Side-chain changes at the interface of an antibody Fv with ArsR

The starting design is an antibody Fv that sits across a loop of the regulatory protein ArsR and the helices on either side of it. Every structure and every change in binding described here is a computed prediction, and none has been measured.

The target sequence is: MTIADPFDAIADPNRRYLLEELRRAPKTVNELAGGLPISRPAVSQHLKALLDCNLVSVSASGTRRIYTINKPGFDRLNLWLDQFWS

The starting design is: VH: QVQLVQSGAEVKKPGASVKVSCKGSGYTFTSAGVHWVRQAPGQRLEWIGEIYPYNGSAYYNQKFKGRVTLTVDISASTAYMELSSLRSEDTAVYYCARLGHSDPGFRIIDVWGQGTLVTVSS VL: DVVMTQSPLSLPVTPGEPASISCRSSQSLVDDDGDNLLNWYLQKPGQSPQLLIYGASNRFSGVPDRFSGSGSGTDFTLKISRVEAEDVGVYYCMQELEFPLTFGQGTKVEIK

Binder residues carry the prefix VH or VL and are numbered sequentially along each chain, not by an antibody scheme; residues without a prefix belong to the target. VH holds the target loop from Leu36 to Ser39, and its CDR-H2 also reaches Asn14 and His46. In VL, the acidic CDR-L1 meets Asn30 and Arg40, while CDR-L3 rests on the helix bearing Pro41, Ala42 and Gln45.

The first design carries VH Tyr52→Asn in CDR-H2, and its predicted effect on binding is strongly favorable. The tyrosine lies against Pro37 and Ile38 and hydrogen-bonds to Ser39; asparagine keeps the packing but bonds to Asn14 instead. VH Gly33 gains a backbone hydrogen bond with Pro37 and VH Glu50 engages Ser39 more fully, suggesting that the smaller residue lets the target loop settle closer. The change is carried forward.

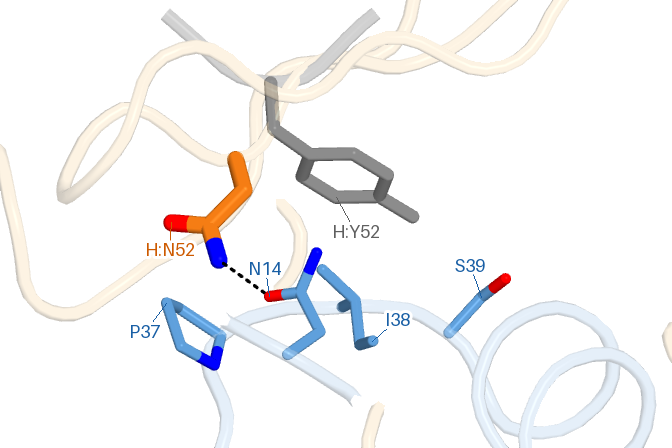
VH Tyr52→Asn is shown with Asn14, Pro37, Ile38 and Ser39, the old side chain in gray, the new in orange and target residues in blue. Here and below, any dashes link polar atoms that lie close in one sampled model; the discussion ignores those that don't recur across predictions.

Compared with the best design so far, the binder carrying VH Ser57→Leu shows a large loss of predicted affinity. This CDR-H2 serine hydrogen-bonds to Asn14, whereas leucine can only lean on Pro13, and VH Arg107 also loses its bond to Gly34. Nonpolar contact seems a poor substitute for the hydroxyl, and serine stays.

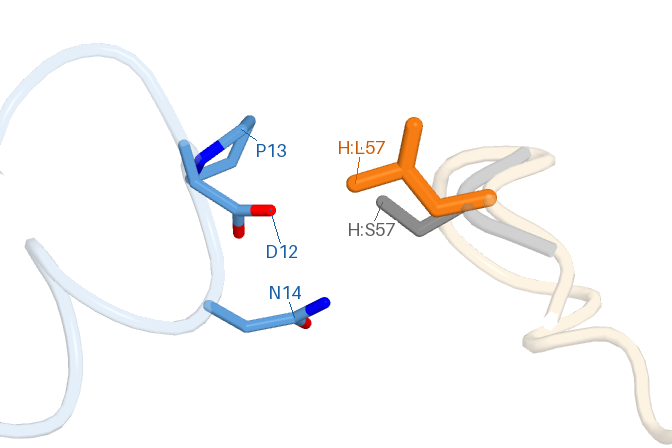
VH Ser57→Leu is shown beside Asp12, Pro13 and Asn14.

VL Leu97→Phe, within CDR-L3, has an essentially neutral influence on modelled binding. Either residue only grazes Pro41, so the ring probably has little to act on. Leucine is retained.

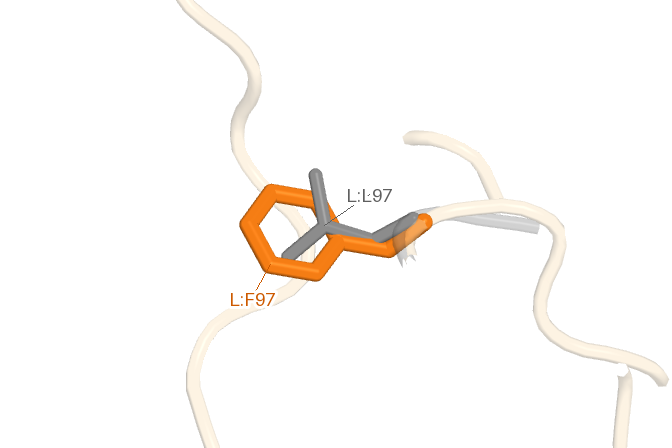
VL Leu97→Phe is shown with no target residue near enough to draw.

The design with VH Glu50→Gly is predicted to fall far short of the best so far. The CDR-H2 glutamate rests against Ser39 and hydrogen-bonds to both its side chain and its backbone. With glycine, no reliable placement on the target emerges, so the new contacts are unknown. The glutamate appears to be an anchor and is kept.

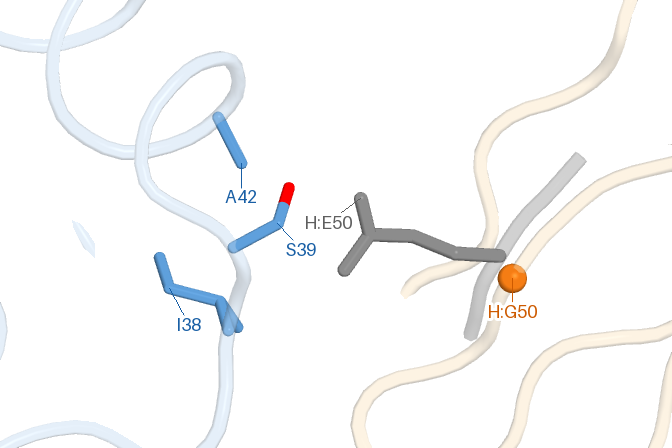
VH Glu50→Gly is shown with Ile38, Ser39 and Ala42.

For VL Phe99→Leu in CDR-L3, the predicted effect on binding is favorable. Leucine keeps the contacts with Pro41 and Ala42 and gives up the one with Gln45, while VH Pro53 comes to rest on Pro37. A smaller hydrophobic group may allow better seating overall. This becomes the best design so far.

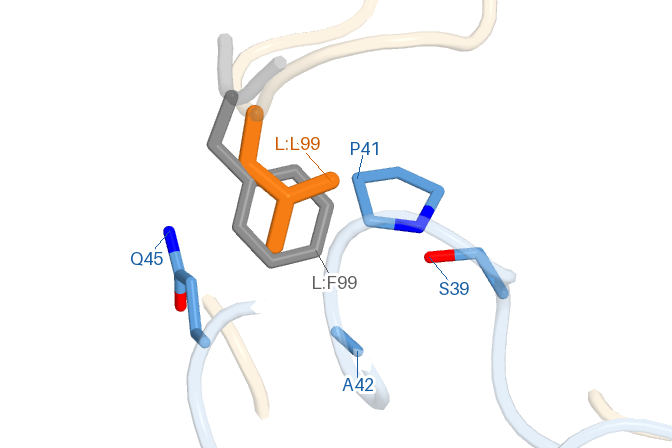
VL Phe99→Leu is shown with Ser39, Pro41, Ala42 and Gln45.

Against that design, the binder combining VH Gly33→Arg and VH Leu99→Phe shows a large drop in computed affinity. Beforehand, the CDR-H1 glycine bonds to the Pro37 backbone and the CDR-H3 leucine touches Ile38 and Ser39; afterwards, the complex cannot be modelled with confidence. Crowding of the target loop is plausible, though neither change can be singled out. Both are dropped.

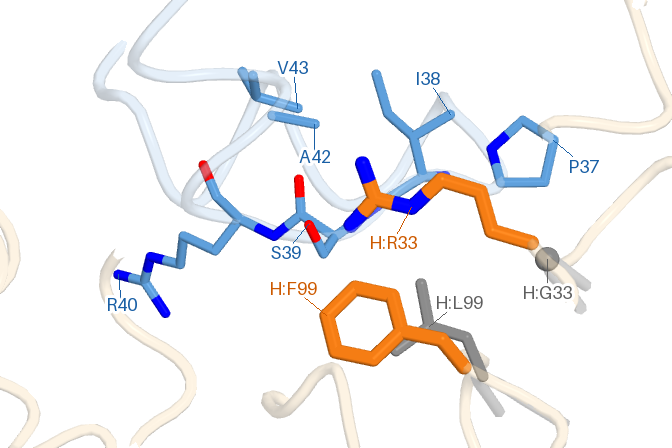
VH Gly33→Arg and VH Leu99→Phe are laid onto the earlier design's pose, near Pro37, Ile38, Ser39 and Arg40.

Within CDR-L1, VL Asp31→Glu with VL Leu37→Ala leaves predicted binding about the same. Glutamate preserves the salt bridge to Arg40, packs against it and adds a hydrogen bond to Asn30. Alanine loses the leucine's contact with Arg40, and VL Asp32 and VL Asp33 lose hydrogen bonds. The gains and losses may cancel, and the pair is not adopted.

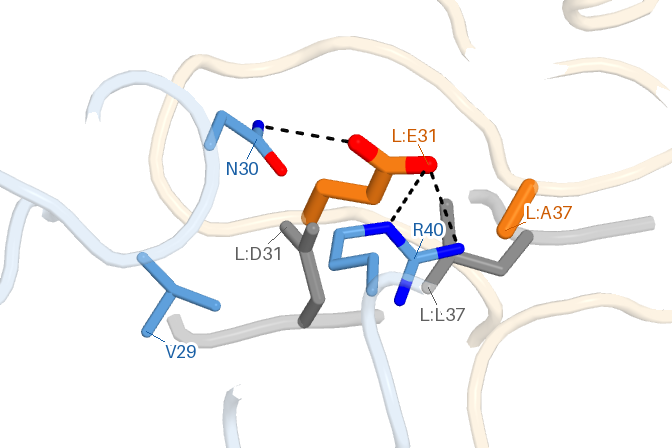
VL Asp31→Glu and VL Leu37→Ala are shown with Val29, Asn30 and Arg40.

With VL Leu99→Asn, the binder is expected to underperform the best design so far by a wide margin. Asparagine still touches Pro41 but leaves Ala42, and new contacts between VL Asp33 and Thr28 do not compensate. Since the two side chains are similar in size, the likely problem is a polar amide facing a nonpolar patch. Leucine stays.

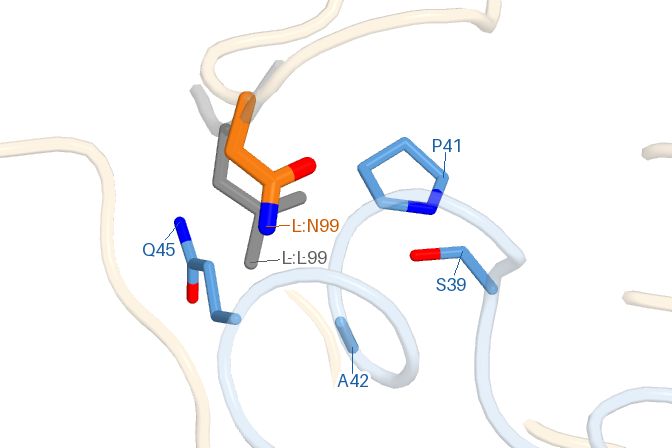
VL Leu99→Asn is shown beside Ser39, Pro41, Ala42 and Gln45.

VH Asn55→Asp in CDR-H2 is assessed next, and the prediction is unfavorable. A hydrogen bond to Asn14 survives, but contact with Pro13 goes, as does the bond from VH Arg107 to Gly34, while VL Asp33 picks up Thr28. The site seems to prefer a neutral amide to a charge, and asparagine remains.

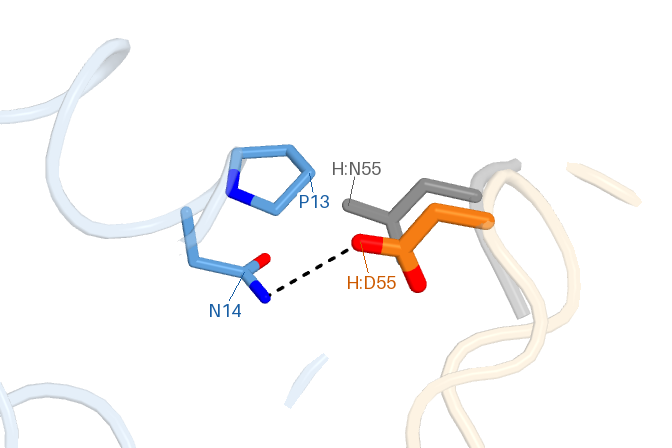
VH Asn55→Asp is shown with Pro13 and Asn14.

Relative to the best design so far, the binder with VH Leu99→His and VH Gly105→Tyr in CDR-H3 loses predicted affinity. Histidine touches Ser39 but no longer Ile38, and the backbone bond between VH Gly33 and Pro37 disappears. Tyrosine hydrogen-bonds to Asn30, which glycine only brushes, and VH His101 gains a bond to Gly34. The looser hold on Pro37 and Ile38 may outweigh these additions. Neither change is tested alone, and neither is kept.

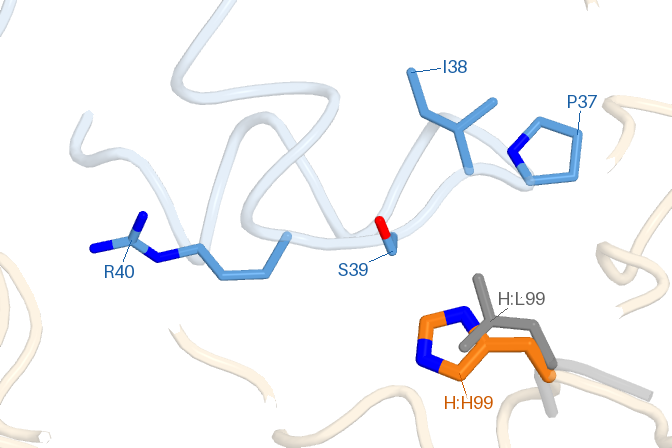
VH Leu99→His is shown with Pro37, Ile38, Ser39 and Arg40.

Also within CDR-H3, VH His101→Arg together with VH Arg107→Gln favors modelled binding. VH residue 101 goes from resting on Gly34 to hydrogen-bonding with its backbone. At VH position 107, arginine's bonds to the backbone of Ala33, Gly34 and Leu36 give way to glutamine's bonds to that of Leu36 and Ile38, with packing against Ala33. VL Asp31 also gains packing with Arg40. The two new side chains may share the exposed backbone more effectively, and they are carried forward as a pair.

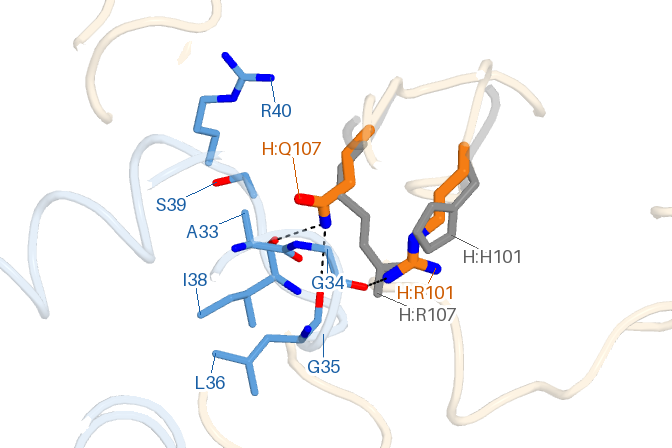
VH His101→Arg and VH Arg107→Gln are shown with Ala33, Gly34, Leu36 and Ile38.

The design carrying VH Gly33→Ser is computed to underperform this new best. Serine keeps the backbone bond with Pro37 and adds another through its hydroxyl. However, VH Pro53 leaves Pro37, and VH Gln107 shifts from Ala33 and Leu36 toward Ser39 and Arg40. Even a small side chain may disturb the fit here, consistent with the earlier design containing arginine. Glycine is retained.

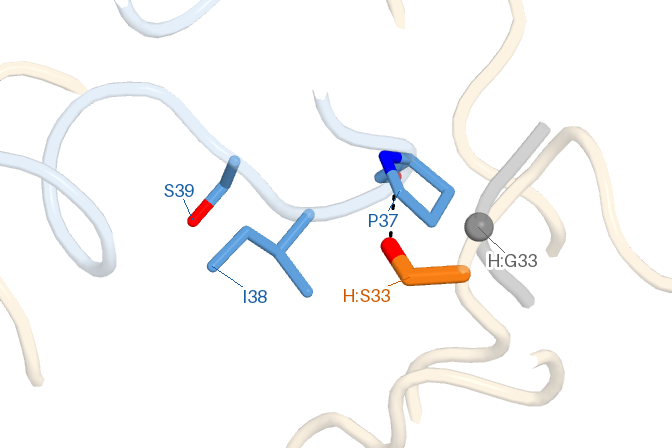
VH Gly33→Ser is shown beside Pro37, Ile38 and Ser39.

For VL Glu96→Val in CDR-L3, the predicted effect is neutral. Both residues make only glancing contact with Pro41, and the change is not adopted. VH Gln107 shifts just as in the preceding design, so that movement alone probably does not explain the loss seen there.

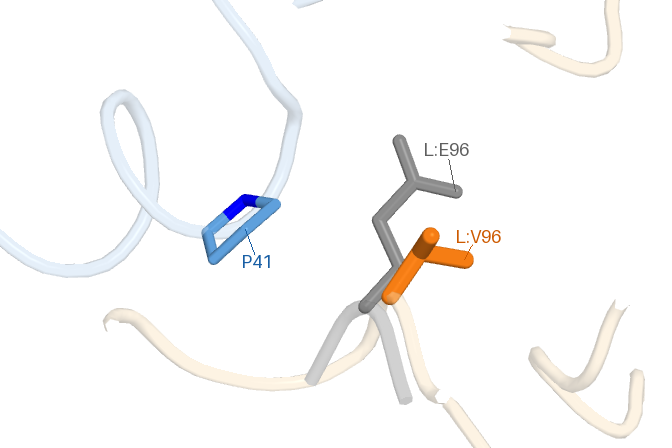
VL Glu96→Val is shown with Pro41.

Compared with the best design so far, the reversion VH Asn52→Tyr shows a large loss of expected affinity. Tyrosine still lies on Pro37 and Ile38, but it forfeits the bond to Asn14 without recovering its original bonds to Ser39, and VH Pro53 loses Pro37. The preference for asparagine thus persists in the altered interface, and it stays.

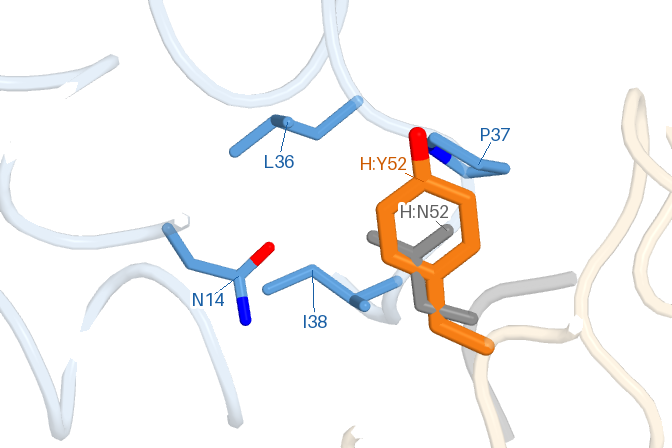
VH Asn52→Tyr is shown with Asn14, Leu36, Pro37 and Ile38.

VH Asn52→Val combined with VL Asp31→Tyr strongly disfavors predicted binding. Valine keeps only Ile38, losing Asn14 and Pro37. Tyrosine spreads over Val29, Asn30 and Arg40 and hydrogen-bonds to Ser44, but cannot replace the aspartate's salt bridge to Arg40. Either missing polar interaction could be responsible, and both changes are set aside.

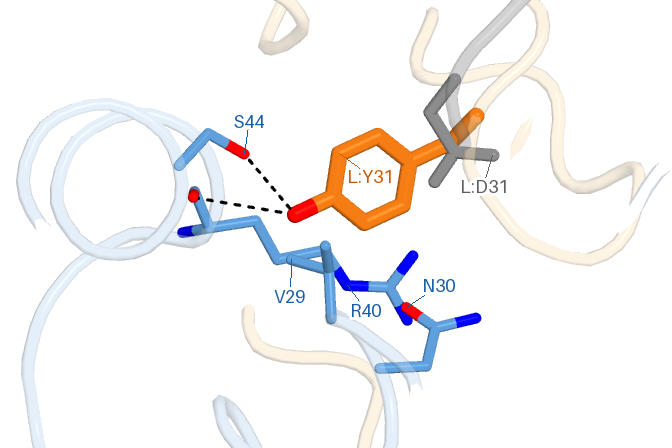
VL Asp31→Tyr is shown with Val29, Asn30, Arg40 and Ser44.

The pair VL Asp33→Glu and VL Leu99→Tyr is predicted to trail far behind the best design so far. Glutamate trades a bond to the Asn30 backbone for one to Thr28 and approaches the like charge of the target's Glu31. Tyrosine keeps Pro41 and Ala42 and adds Gln45 and a bond to Ser39, while one salt bridge to Arg40 passes from VL Asp35 to VL Asp32. Charge repulsion, renewed aromatic bulk or both may account for the result. Neither change is kept.

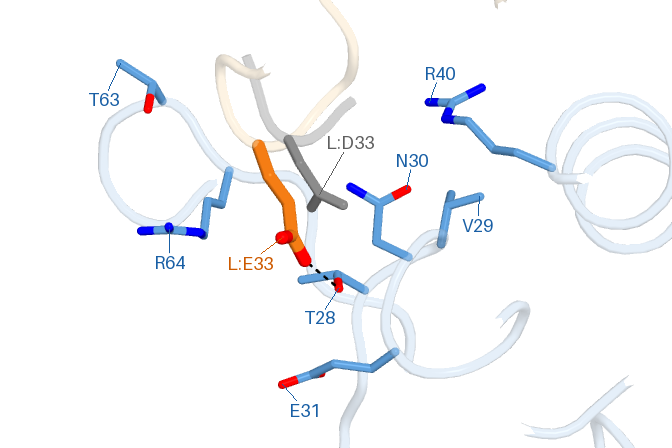
VL Asp33→Glu is shown with the target's Thr28, Asn30, Glu31 and Arg40.

When VH Ser31→Gly in CDR-H1 is evaluated, the computed effect on binding is neutral. Both residues scarcely reach Pro37, suggesting that this side chain contributes little, and serine is left in place.

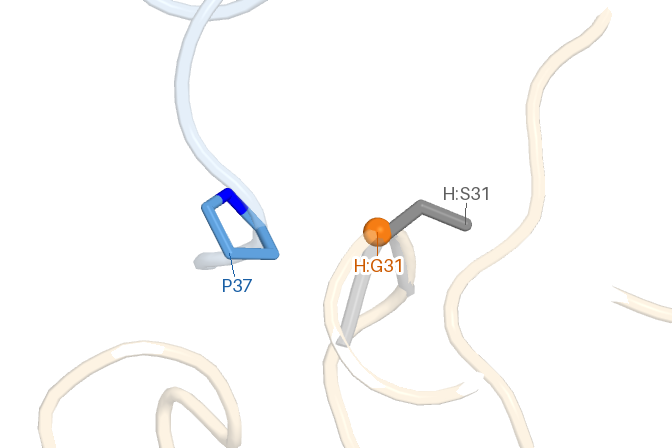
VH Ser31→Gly is shown beside Pro37.

The best design overall carries VH Tyr52→Asn, VH His101→Arg, VH Arg107→Gln and VL Phe99→Leu. It is predicted to bind far better than the starting design, and its interface is modelled with confidence.

Its sequence is: VH: QVQLVQSGAEVKKPGASVKVSCKGSGYTFTSAGVHWVRQAPGQRLEWIGEINPYNGSAYYNQKFKGRVTLTVDISASTAYMELSSLRSEDTAVYYCARLGRSDPGFQIIDVWGQGTLVTVSS VL: DVVMTQSPLSLPVTPGEPASISCRSSQSLVDDDGDNLLNWYLQKPGQSPQLLIYGASNRFSGVPDRFSGSGSGTDFTLKISRVEAEDVGVYYCMQELELPLTFGQGTKVEIK

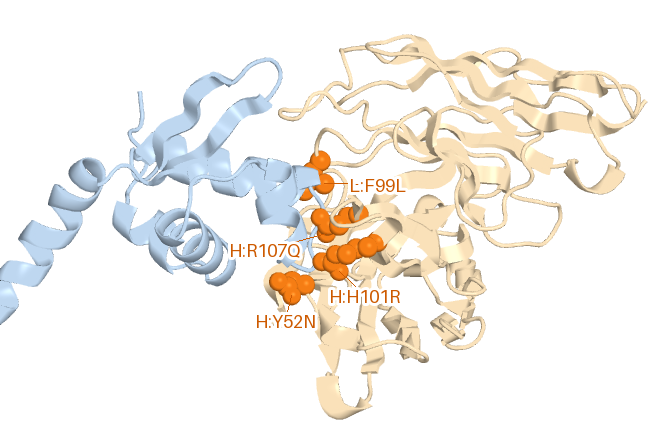
The whole final complex is shown with the target in pale blue, the binder in pale orange and the side chains that differ from the start as orange spheres.

The predictions favor a close fit to the target loop from Leu36 to Ser39. This calls for glycine at VH position 33 against the Pro37 backbone and glutamate at VH position 50 to hold Ser39. Leucine appears to suit VH position 99, although its replacements are tested only in pairs. Arginine and glutamine at VH positions 101 and 107 are favored together, as hydrogen-bond donors to the backbone between Gly34 and Ile38.

Around Asn14, the preference is for compact, uncharged polar side chains: VH Asn52, VH Asn55 and VH Ser57, joined by the hydroxyl of the unvaried VH Tyr59. Pro41 and Ala42 are best met by a medium-sized aliphatic residue at VL position 99. Arg40 pairs with the acidic VL Asp31 and VL Asp35, though no single change isolates their contribution.

The predictions argue against stripping VH Glu50 of its side chain, putting bulk or negative charge in place of the small partners of Asn14, and placing an amide or a ring at VL position 99. Less directly, they caution against crowding the target loop or extending an acid toward the target's Glu31. The changes tried at the fringe, at VH position 31 and VL positions 96 and 97, make little difference, and extra contacts alone do not ensure better predicted binding.